What does a binder need in order to hold a patch of protein where exposed aromatic rings sit among acidic side chains, with a few arginines close by? Greasy side chains can cover the rings, but each charge nearby must be matched, avoided or left in water. That is the problem posed by this target, alpha-ketoglutarate-dependent dioxygenase alkB homolog 7, mitochondrial, from Pancrustacea. The binder is a nanobody, which reaches the target mostly through its three CDR loops.

The structures and the verdicts below all come from computation; nobody has measured this binding in a laboratory.

Target sequence: MTVIEDFLNEDEERSLHEEVEPYMRRLRYEFDHWDDAIHGYRETERLHWNTQNASILQRVRDVAFPPGTPQLSLVHVLDLAKEGVIKPHIDSVRFCGNTIAGLSLLSDSVMRLIHEKNREQVVDILLKRRSLYIMRNTARYEFTHEILGNAHSKFGDQIIPRGRRISVICRNEPDTTTETK

Starting nanobody: QVQLVESGGSLVQPGGSLRLSCAASGRLPSNAVMGWFRQAPGKEREFVAAIRWSTGITNYADSAKGRFTLSRDNTKNTVYLQMNSLKPDDTAVYYCAAKRFFLNIDLEDYIKYWGQGTQVTVSS

Computed backbone of the complex, before any changes:
């Protein structure tokens, strides 16, 4: 798993935030137990972006996906409230491929990876505001990942305040190499 | 909360066709995934097919590809599984399931809502 700090400058973060915020404000935060893994969130997927933000997202895609990789055209926007929680999970393998590339807006956070079969393998990753993370292969498929809630948000001995966080996430197409004949 | 009700299970001959329905009673979030699992006697429940509620994009298990088609009707909160070229191996109880899109549907622990099941029997 890779983190590129300062992938966005302040103007680029503001540009992304300003484009998504009108749509996010129309959504209610989901706090009911619809999903056991995530609470205090709202989300959408977007195909169309203004010219500046499309260029920013193309930069993400160029760094994260090898040439020729079939990519999902829809970009996931996830807004996690300050009091929201993302519990350990693995992203869909039937609808998403081996690479997840996410921009962190508005807040620092700590992502915790725990190996699904060897629970003693725990890795904490600091996701600084305006950074890009790239999760591939073993980290994508064999580790659960979570975003620590503010009450538990620390990296080593350092407290990492976690406020409202917006993720802008690009993914590639799932593996389709197995077919029934 | 959401309740899922399956219908359409019956006895059919090999090579026949059958259409299953799953109606959701309640509000599905736009990021919902609805899908079908099946369980044959003495076997574990297995994934069959899933559809993204907001986009209509589908994914099929290898055993279903080319024979089954999953579709949705947003106005009725219903998904349909059209099963063609049925084989005896397709005999099972078929369960409708719903969850949030970005969780792995193969992990049953992530599935919040299950239907009660509908029996499909393929025999001569």
């Amino acid at each position: 798993m890779t983190v590129i700090e300062d992938f966005l400058n302040e103007d680029e973060e503001r540009s992304l935030h300003e484009e998504v915020e009108p749509y996010m404000r129309r959504l209610r935060y989901e706090f009911d137990h619809w999903d056991d893994a995530i609470h205090g969130y709202r989300e959408t997927e977007r195909l169309h972006w203004n010219t500046q933000n499309a260029s920013i997202l193309q930069r993400v895609r160029d760094v994260a996906f090898p040439p020729g990789t079939p990519q999902l055209s829809l970009v996931h926007v996830l807004d996690l409230a300050k009091e929201g929680v993302i519990k350990p999970h693995i992203d869909s393998v039937r609808f998403c491929g081996n690479t997840i590339a996410g921009l962190s807006l508005l807040s620092d956070s700590v992502m915790r990876l725990i190996h699904e079969k060897n629970r003693e393998q725990v890795v904490d990753i600091l996701l600084k505001r305006r950074s890009l993370y790239i999760m591939r292969n073993t980290a994508r498929y064999e580790f659960t990942h979570e975003i620590l809630g503010n009450a538990h948000s620390k990296f080593g001995d350092q407290i990492i305040p976690r406020g409202r966080r917006i993720s802008v996430i690009c993914r590639n197409e799932p593996d389709t190499t197995t077919e029934t004949k | 909360q959401v309740q899922l009700v399956e219908s359409g299970g019956s006895l059919v001959q090999p090579g026949g066709s059958l259409r299953l329905s799953c109606a959701a009673s309640g509000r599905l979030p736009s990021n919902a995934v609805m899908g079908w699992f099946r369980q044959a006697p003495g076997k574990e429940r297995e994934f069959v097919a899933a559809i993204r509620w907001s986009t209509g994009i589908t994914n099929y298990a290898d055993s279903a590809k080319g024979r089954f088609t999953l579709s949705r009707d947003n106005t009725k909160n219903t998904v349909y599984l059209q099963m063609n070229s049925l084989k005896p191996d397709d005999t099972a109880v078929y369960y409708c399931a719903a969850k949030r899109f970005f969780l792995n549907i193969d992990l049953e622990d992530y599935i919040k809502y299950w239907g009660q099941g509908t029996q499909v029997t393929v025999s001569s």

Numbering runs straight along each chain, not by an antibody scheme. The target's rings are W34 and F95, its nearby acids include D35, D36, E43 and E45, and its arginines are R94 and R171. Each mutant is built on the best design so far and compared with it.

Tell me whether R100Q/D109E leaves the nanobody binding the target better or worse than the best design so far. Both positions are in CDR3. R100 lies against W34, D35, I38 and Y41 and forms salt bridges with D35 and E43, while D109 only grazes D36.

Prediction: Worse, so the starting design stays. The model gives no pose for the mutant that can be trusted, so its new contacts can't be read. A likely reason is that Q100 is neutral and can't replace R100's charge pairing with two acids, though the swaps were tested together.

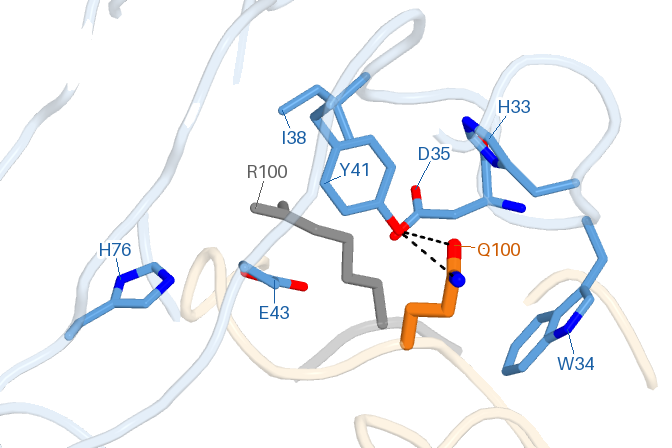
Close-up of R100Q, old side chain gray, new one orange and target residues blue, including W34, D35 and E43. Only one of the repeated predictions is pictured each time, with dashes for its possible hydrogen bonds; the text goes by what most predictions agree on, which may be fewer bonds.

Is the V33R/S54A mutant an improvement over the best design so far? V33, in CDR1, rests on the ring of F95. S54, in CDR2, makes only slight contact with E45.

Prediction: No, it's a large step backward, and neither swap is kept. Again there is no reliable pose. R33 probably does the harm, since it puts a long, charged chain where a small greasy one met an aromatic ring, but the pair doesn't prove it.

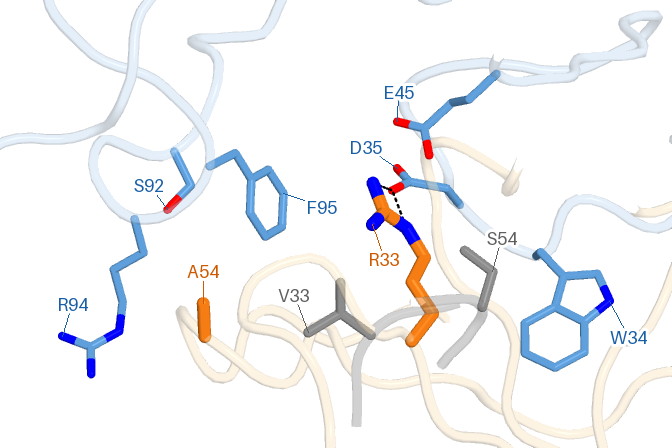
Close-up of V33R and S54A, with target residues including E45, R94 and F95.

Any binding penalty from A98V/F101W? Both swaps are in CDR3. A98 just brushes W34, and F101 packs against F95 and C96.

Prediction: None; it's a bonus, and this mutant becomes the best design so far. V98 now packs on W34. W101 packs on E45, F95 and R171 and hydrogen-bonds to E45. Elsewhere, K112 gives up its salt bridge with D36 for a hydrogen bond to the backbone of D32. Tryptophan plausibly helps because it is a larger aromatic that can also hydrogen-bond, but V98 may share the credit.

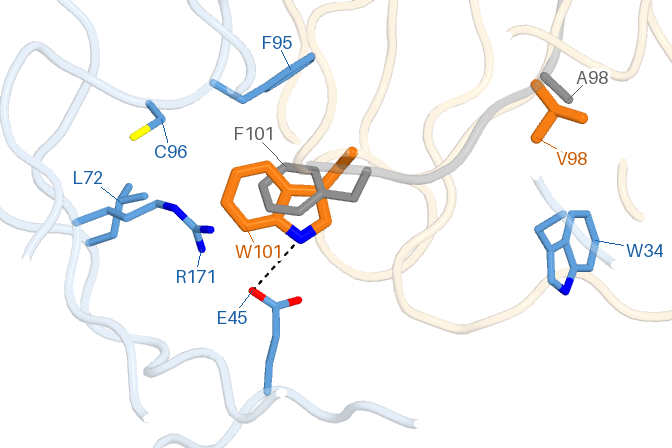
Close-up of F101W and A98V, with target residues including W34, E45, F95 and R171.

Quick sanity check on I57R/F102D: gain, loss, or wash? I57, in CDR2, packs on F95. F102, in CDR3, packs on H76, and its backbone pairs with the backbone of S92.

Prediction: Loss, and both swaps are dropped. R57 still touches F95 and adds P174. D102 sits near D35 and D91, and the backbone pairing with S92 is gone. Acid beside acid is a reasonable suspect, though R57 arrived at the same time.

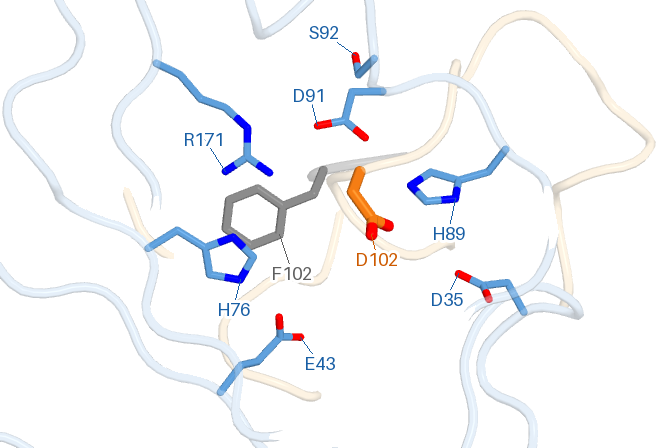
Close-up of F102D, with target residues including D35, D91, S92 and R171.

Tell me whether R27I/V98T leaves the nanobody binding better or worse. R27, in CDR1, barely meets W34, while V98, in CDR3, packs on it.

Prediction: Much worse, so R27 and V98 stay. The mutant has no dependable pose. Threonine is about valine's size but more polar, which may suit W34 less well. That alone hardly accounts for so large a drop, and the contacts don't explain the rest.

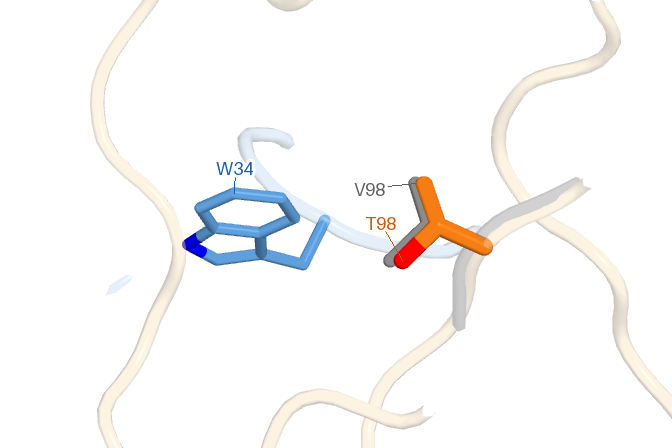
Close-up of V98T, the mutant laid onto the earlier design's pose, with target residue W34.

Is the R27T/D106K mutant an improvement over the best design so far? R27 again only grazes W34. D106, in CDR3, packs on R94 and forms a salt bridge with it.

Prediction: No, it's a step backward, and the swaps are not kept. T27 touches W34 as lightly as R27 did, but K106 finds no lasting partner. The likely cause is charge: lysine and R94 are both positive, so an attraction is lost.

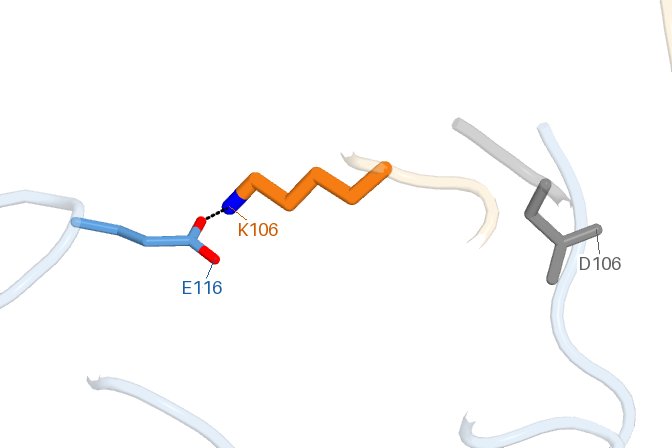
Close-up of D106K, the old nanobody laid onto the new pose, with target residue E116.

Any binding penalty from A50Y/V98R/F102I? A50, in CDR2, packs on F95, and V98 packs on W34. F102 packs on H76 while its backbone pairs with S92.

Prediction: Yes, a heavy penalty, and the best design so far is unchanged. No pose can be trusted. Tyrosine is far bulkier than alanine and may not fit at position 50, but with three swaps at once the blame can't be assigned.

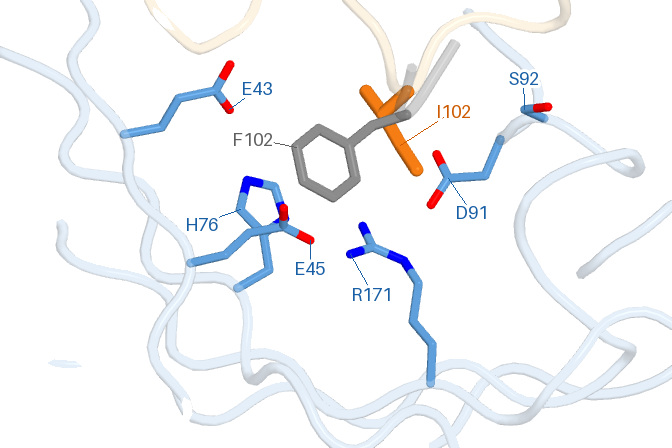
Close-up of F102I, with target residues including E45, H76, S92 and R171.

Quick sanity check on A50D/Y110E: gain, loss, or wash? A50 packs on F95. Y110, in CDR3, packs on D36, A37 and P88, and its side chain hydrogen-bonds to the backbone of P88.

Prediction: Loss, and a large one, so neither swap is carried forward. The pose is too uncertain to read. Both swaps bring in a negative charge, one beside a greasy ring and the other near the acid D36, and either could plausibly hurt.

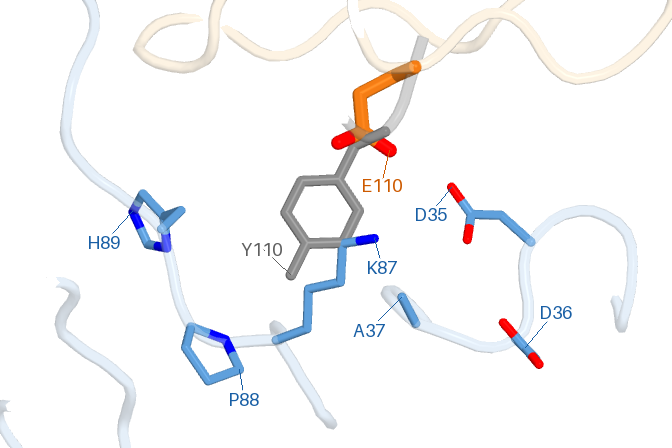
Close-up of Y110E, with target residues including D36, A37 and P88.

Tell me whether R52K/I57P/N104G leaves the nanobody binding better or worse. In CDR2, R52 forms a salt bridge with E45 and packs on F95, and I57 also packs on F95. In CDR3, N104 pairs backbone to backbone with I90.

Prediction: Worse, and all three swaps are left behind. K52 keeps both of R52's contacts, and G104 keeps the backbone pairing. P57 loses its hold on F95, and D106 loses its salt bridge with R94. The lost contact at 57 may matter, but the trial doesn't isolate it.

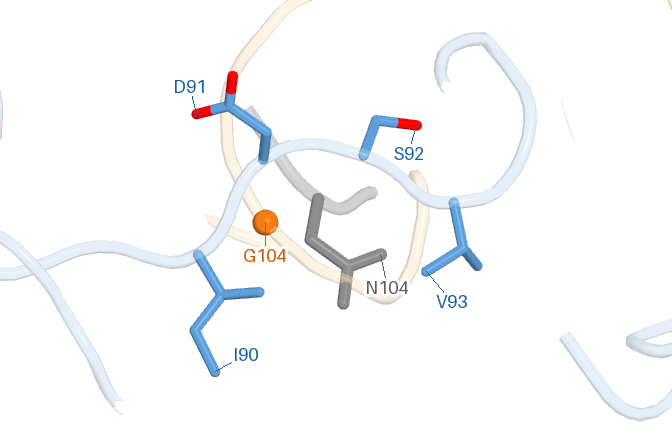
Close-up of N104G, with target residues I90, D91, S92 and V93.

Is the N59Q/W101R/F102N mutant an improvement over the best design so far? N59, in CDR2, packs on R94 and F95 and hydrogen-bonds to R94's side chain and backbone. W101 packs on E45, F95 and R171 and hydrogen-bonds to E45. F102 packs on H76 and pairs through its backbone with S92.

Prediction: No, it's a big step backward, and the three original residues remain. There is no trustworthy pose. R101 would place a positive charge near R171 and give up an aromatic ring, a plausible fault among three untested separately.

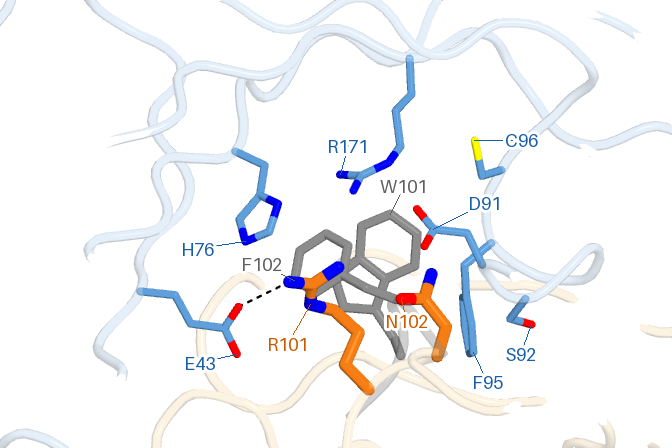
Close-up of F102N and W101R, with target residues including H76, S92, F95 and R171.

Any binding penalty from V98A/K99I/L107R? All three swaps are in CDR3. V98 packs on W34, K99 has no lasting contact, and L107 only skims E116.

Prediction: None; it's a bonus, and the mutant becomes the best design so far. A98 still packs on W34, I99 just reaches it, and R107 forms a salt bridge with E116. W101 trades F95 for H76, and Y110 now hydrogen-bonds to the backbone of I90. Pairing arginine with an acid is the clearest likely gain, though three swaps share the result.

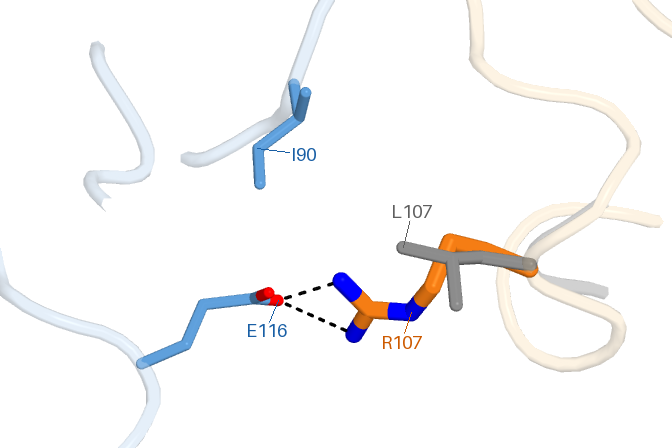
Close-up of L107R, with target residues I90 and E116.

Quick sanity check on F102D/D109S: gain, loss, or wash? In this design F102 packs on I38 and H89 and keeps its backbone pairing with S92. D109 has no lasting contact.

Prediction: Gain, so both swaps are carried forward. D102 keeps the pairing with S92 and forms a salt bridge with R171, despite sitting near E43. R100 loses its salt bridge with D35. The new bridge probably outweighs these costs. The earlier mutant with D102 had neither that bridge nor the pairing, so the surroundings seem to matter.

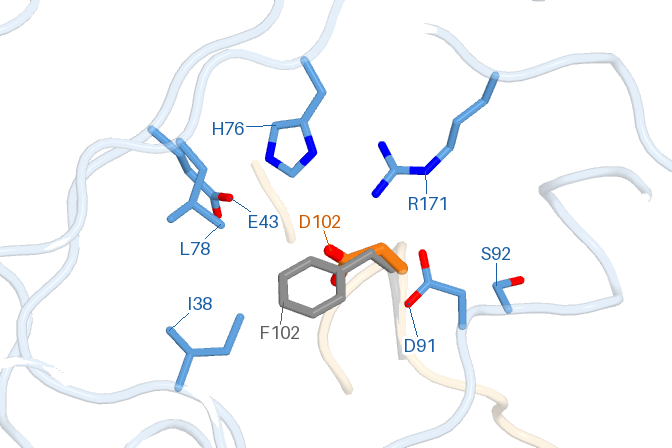
Close-up of F102D, with target residues including E43, S92 and R171.

Tell me whether I105G/Y113D leaves the nanobody binding better or worse. Both are in CDR3. I105 lightly touches R94, while Y113 packs on W34 and its side chain hydrogen-bonds to W34's backbone.

Prediction: Much worse, so I105 and Y113 stay. G105 hydrogen-bonds to R94 through its own backbone, and D113 still packs on W34 but loses the hydrogen bond. N59 also loses one of its hydrogen bonds to R94. Trading a large aromatic for a small acid may weaken the grip on W34, yet the visible losses look too small for such a drop.

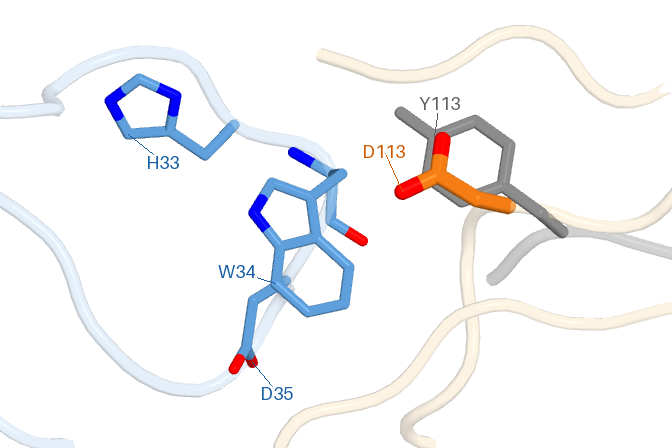
Close-up of Y113D, with target residues H33, W34 and D35.

Is the S54D/R100H mutant an improvement over the best design so far? S54 barely meets E45. R100 packs on W34, D35 and I38, hydrogen-bonds to Y41 and forms a salt bridge with E43.

Prediction: No, it's a step backward, and both swaps are discarded. D54 lies near E45, like charge by like charge. H100 still packs on W34 and D35 and hydrogen-bonds to E43, but the salt bridge is gone. Either change could plausibly cost binding.

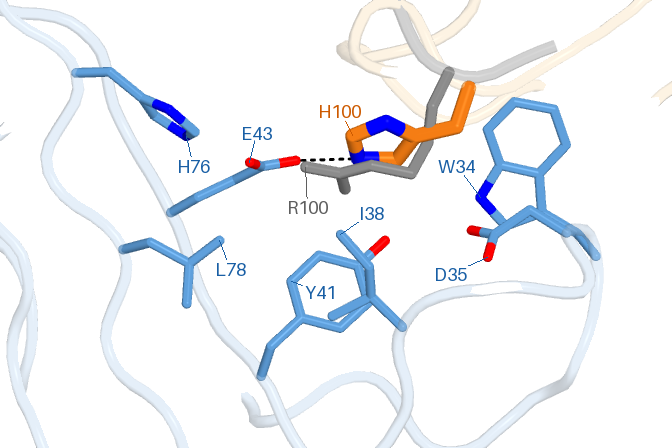
Close-up of R100H, with target residues including W34, D35, Y41 and E43.

Any binding penalty from R52I/W53M? Both swaps are in CDR2. R52 packs on F95 and forms a salt bridge with E45, and W53 has no lasting contact.

Prediction: None; it's a bonus, and this mutant becomes the best design so far. I52 still packs on F95, and M53 remains without a lasting contact. The bridge to E45 is lost, but N31 now hydrogen-bonds to E45 instead of E43, and R27 forms a salt bridge with E30. A greasy side chain likely suits F95 well enough to offset the lost charge pair, though M53's part is unknown.

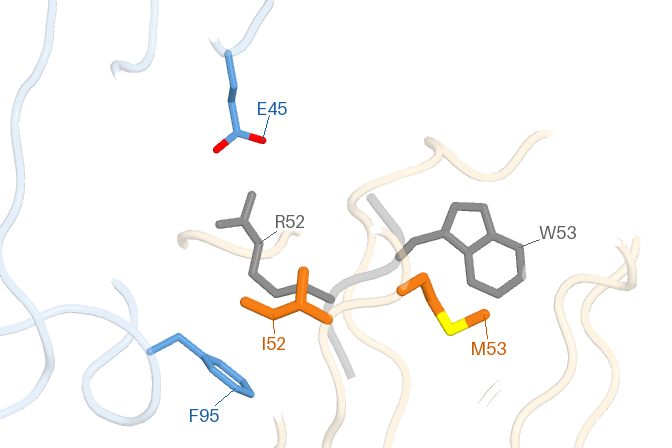
Close-up of R52I and W53M, with target residues E45 and F95.

Quick sanity check on I57R/E108Q: gain, loss, or wash? I57 packs on F95, and E108, in CDR3, has no lasting contact.

Prediction: Wash, so the best design so far keeps I57 and E108. R57 leaves F95, forms a salt bridge with E173 and packs on T178 and T180, while Q108 stays idle. The new charge pair probably about repays the lost greasy contact.

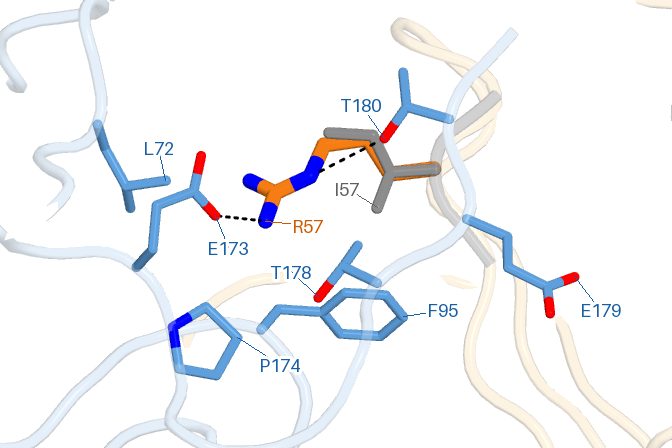
Close-up of I57R, with target residues including F95, E173, T178 and T180.

Tell me whether L103T/Y113M leaves the nanobody binding better or worse. L103, in CDR3, packs on A37 and H89. Y113 packs on W34 and hydrogen-bonds to its backbone.

Prediction: Worse, and neither swap is kept. T103 swaps its packing for a hydrogen bond to D35. M113 still packs on W34 but can't make tyrosine's side-chain hydrogen bond. N31 also loses its hydrogen bond to E45. Less greasy cover at 103 and the missing bond at 113 are both plausible causes.

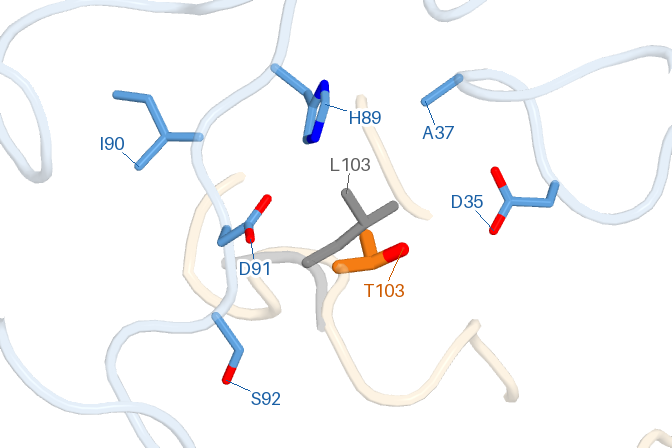
Close-up of L103T, with target residues including D35, A37 and H89.

Is the A32V/R107Y mutant an improvement over the best design so far? A32, in CDR1, packs on W34. R107 packs on E116 and forms a salt bridge with it.

Prediction: No, it's on par, so A32 and R107 stay. V32 still packs on W34. Y107 packs on E116 and I90 and hydrogen-bonds to E116. That hydrogen bond and the wider packing may make up for the lost charge pair.

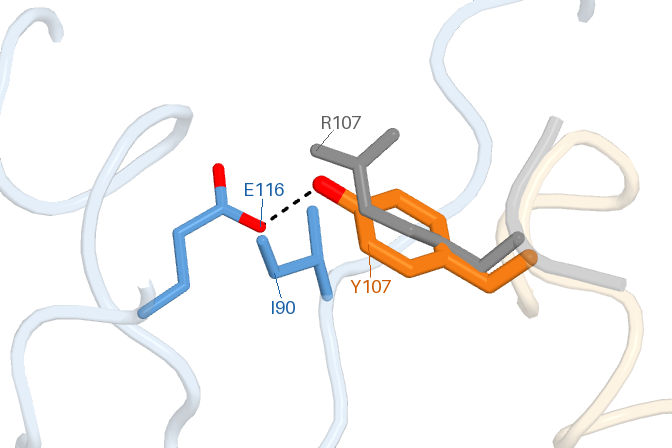
Close-up of R107Y, with target residues I90 and E116.

So which design comes out on top? It is the one that took in R52I/W53M, and it is predicted to bind far better than the start. It differs from the start by R52I, W53M, K99I, F101W, F102D, L107R and D109S; position 98 is back to alanine.

Final nanobody: QVQLVESGGSLVQPGGSLRLSCAASGRLPSNAVMGWFRQAPGKEREFVAAIIMSTGITNYADSAKGRFTLSRDNTKNTVYLQMNSLKPDDTAVYYCAAIRWDLNIDRESYIKYWGQGTQVTVSS

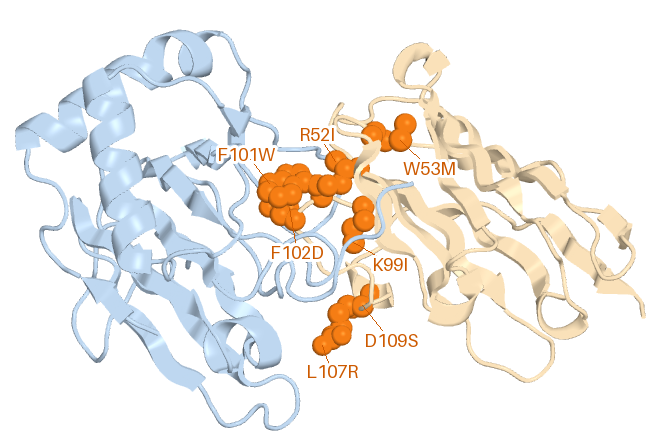
The whole final complex, target pale blue and nanobody pale orange, with side chains that differ from the start as orange spheres.

What does this target want from a binder? The predictions favor small or medium greasy side chains against F95, from positions 33, 50, 52 and 57. Charge at 33 or 50 came with large predicted losses, as did bulky tyrosine at 50. Position 57 is more tolerant, since arginine there broke even once it found E173.

W34 favors cover from 28, 29, 32 and 98, with tyrosine at 113 adding a hydrogen bond. Both replacements tried at 113 came with predicted losses, always alongside another swap.

Charges do best when matched. Arginine at 100 answers E43, and both neutral or weaker substitutes sat in losing mutants. Aspartate at 106 answers R94, and aspartate at 102 can answer R171, but only in the right surroundings. At 107, arginine or tyrosine can serve E116.

Tryptophan at 101, leucine at 103, asparagine at 59 and tyrosine at 110 also look worth keeping, although their replacements were never tested alone. What to avoid is an acid facing the target's acids, a lysine facing R94, or a polar swap that uncovers a ring. Only an experiment can show whether any of this holds in a real complex.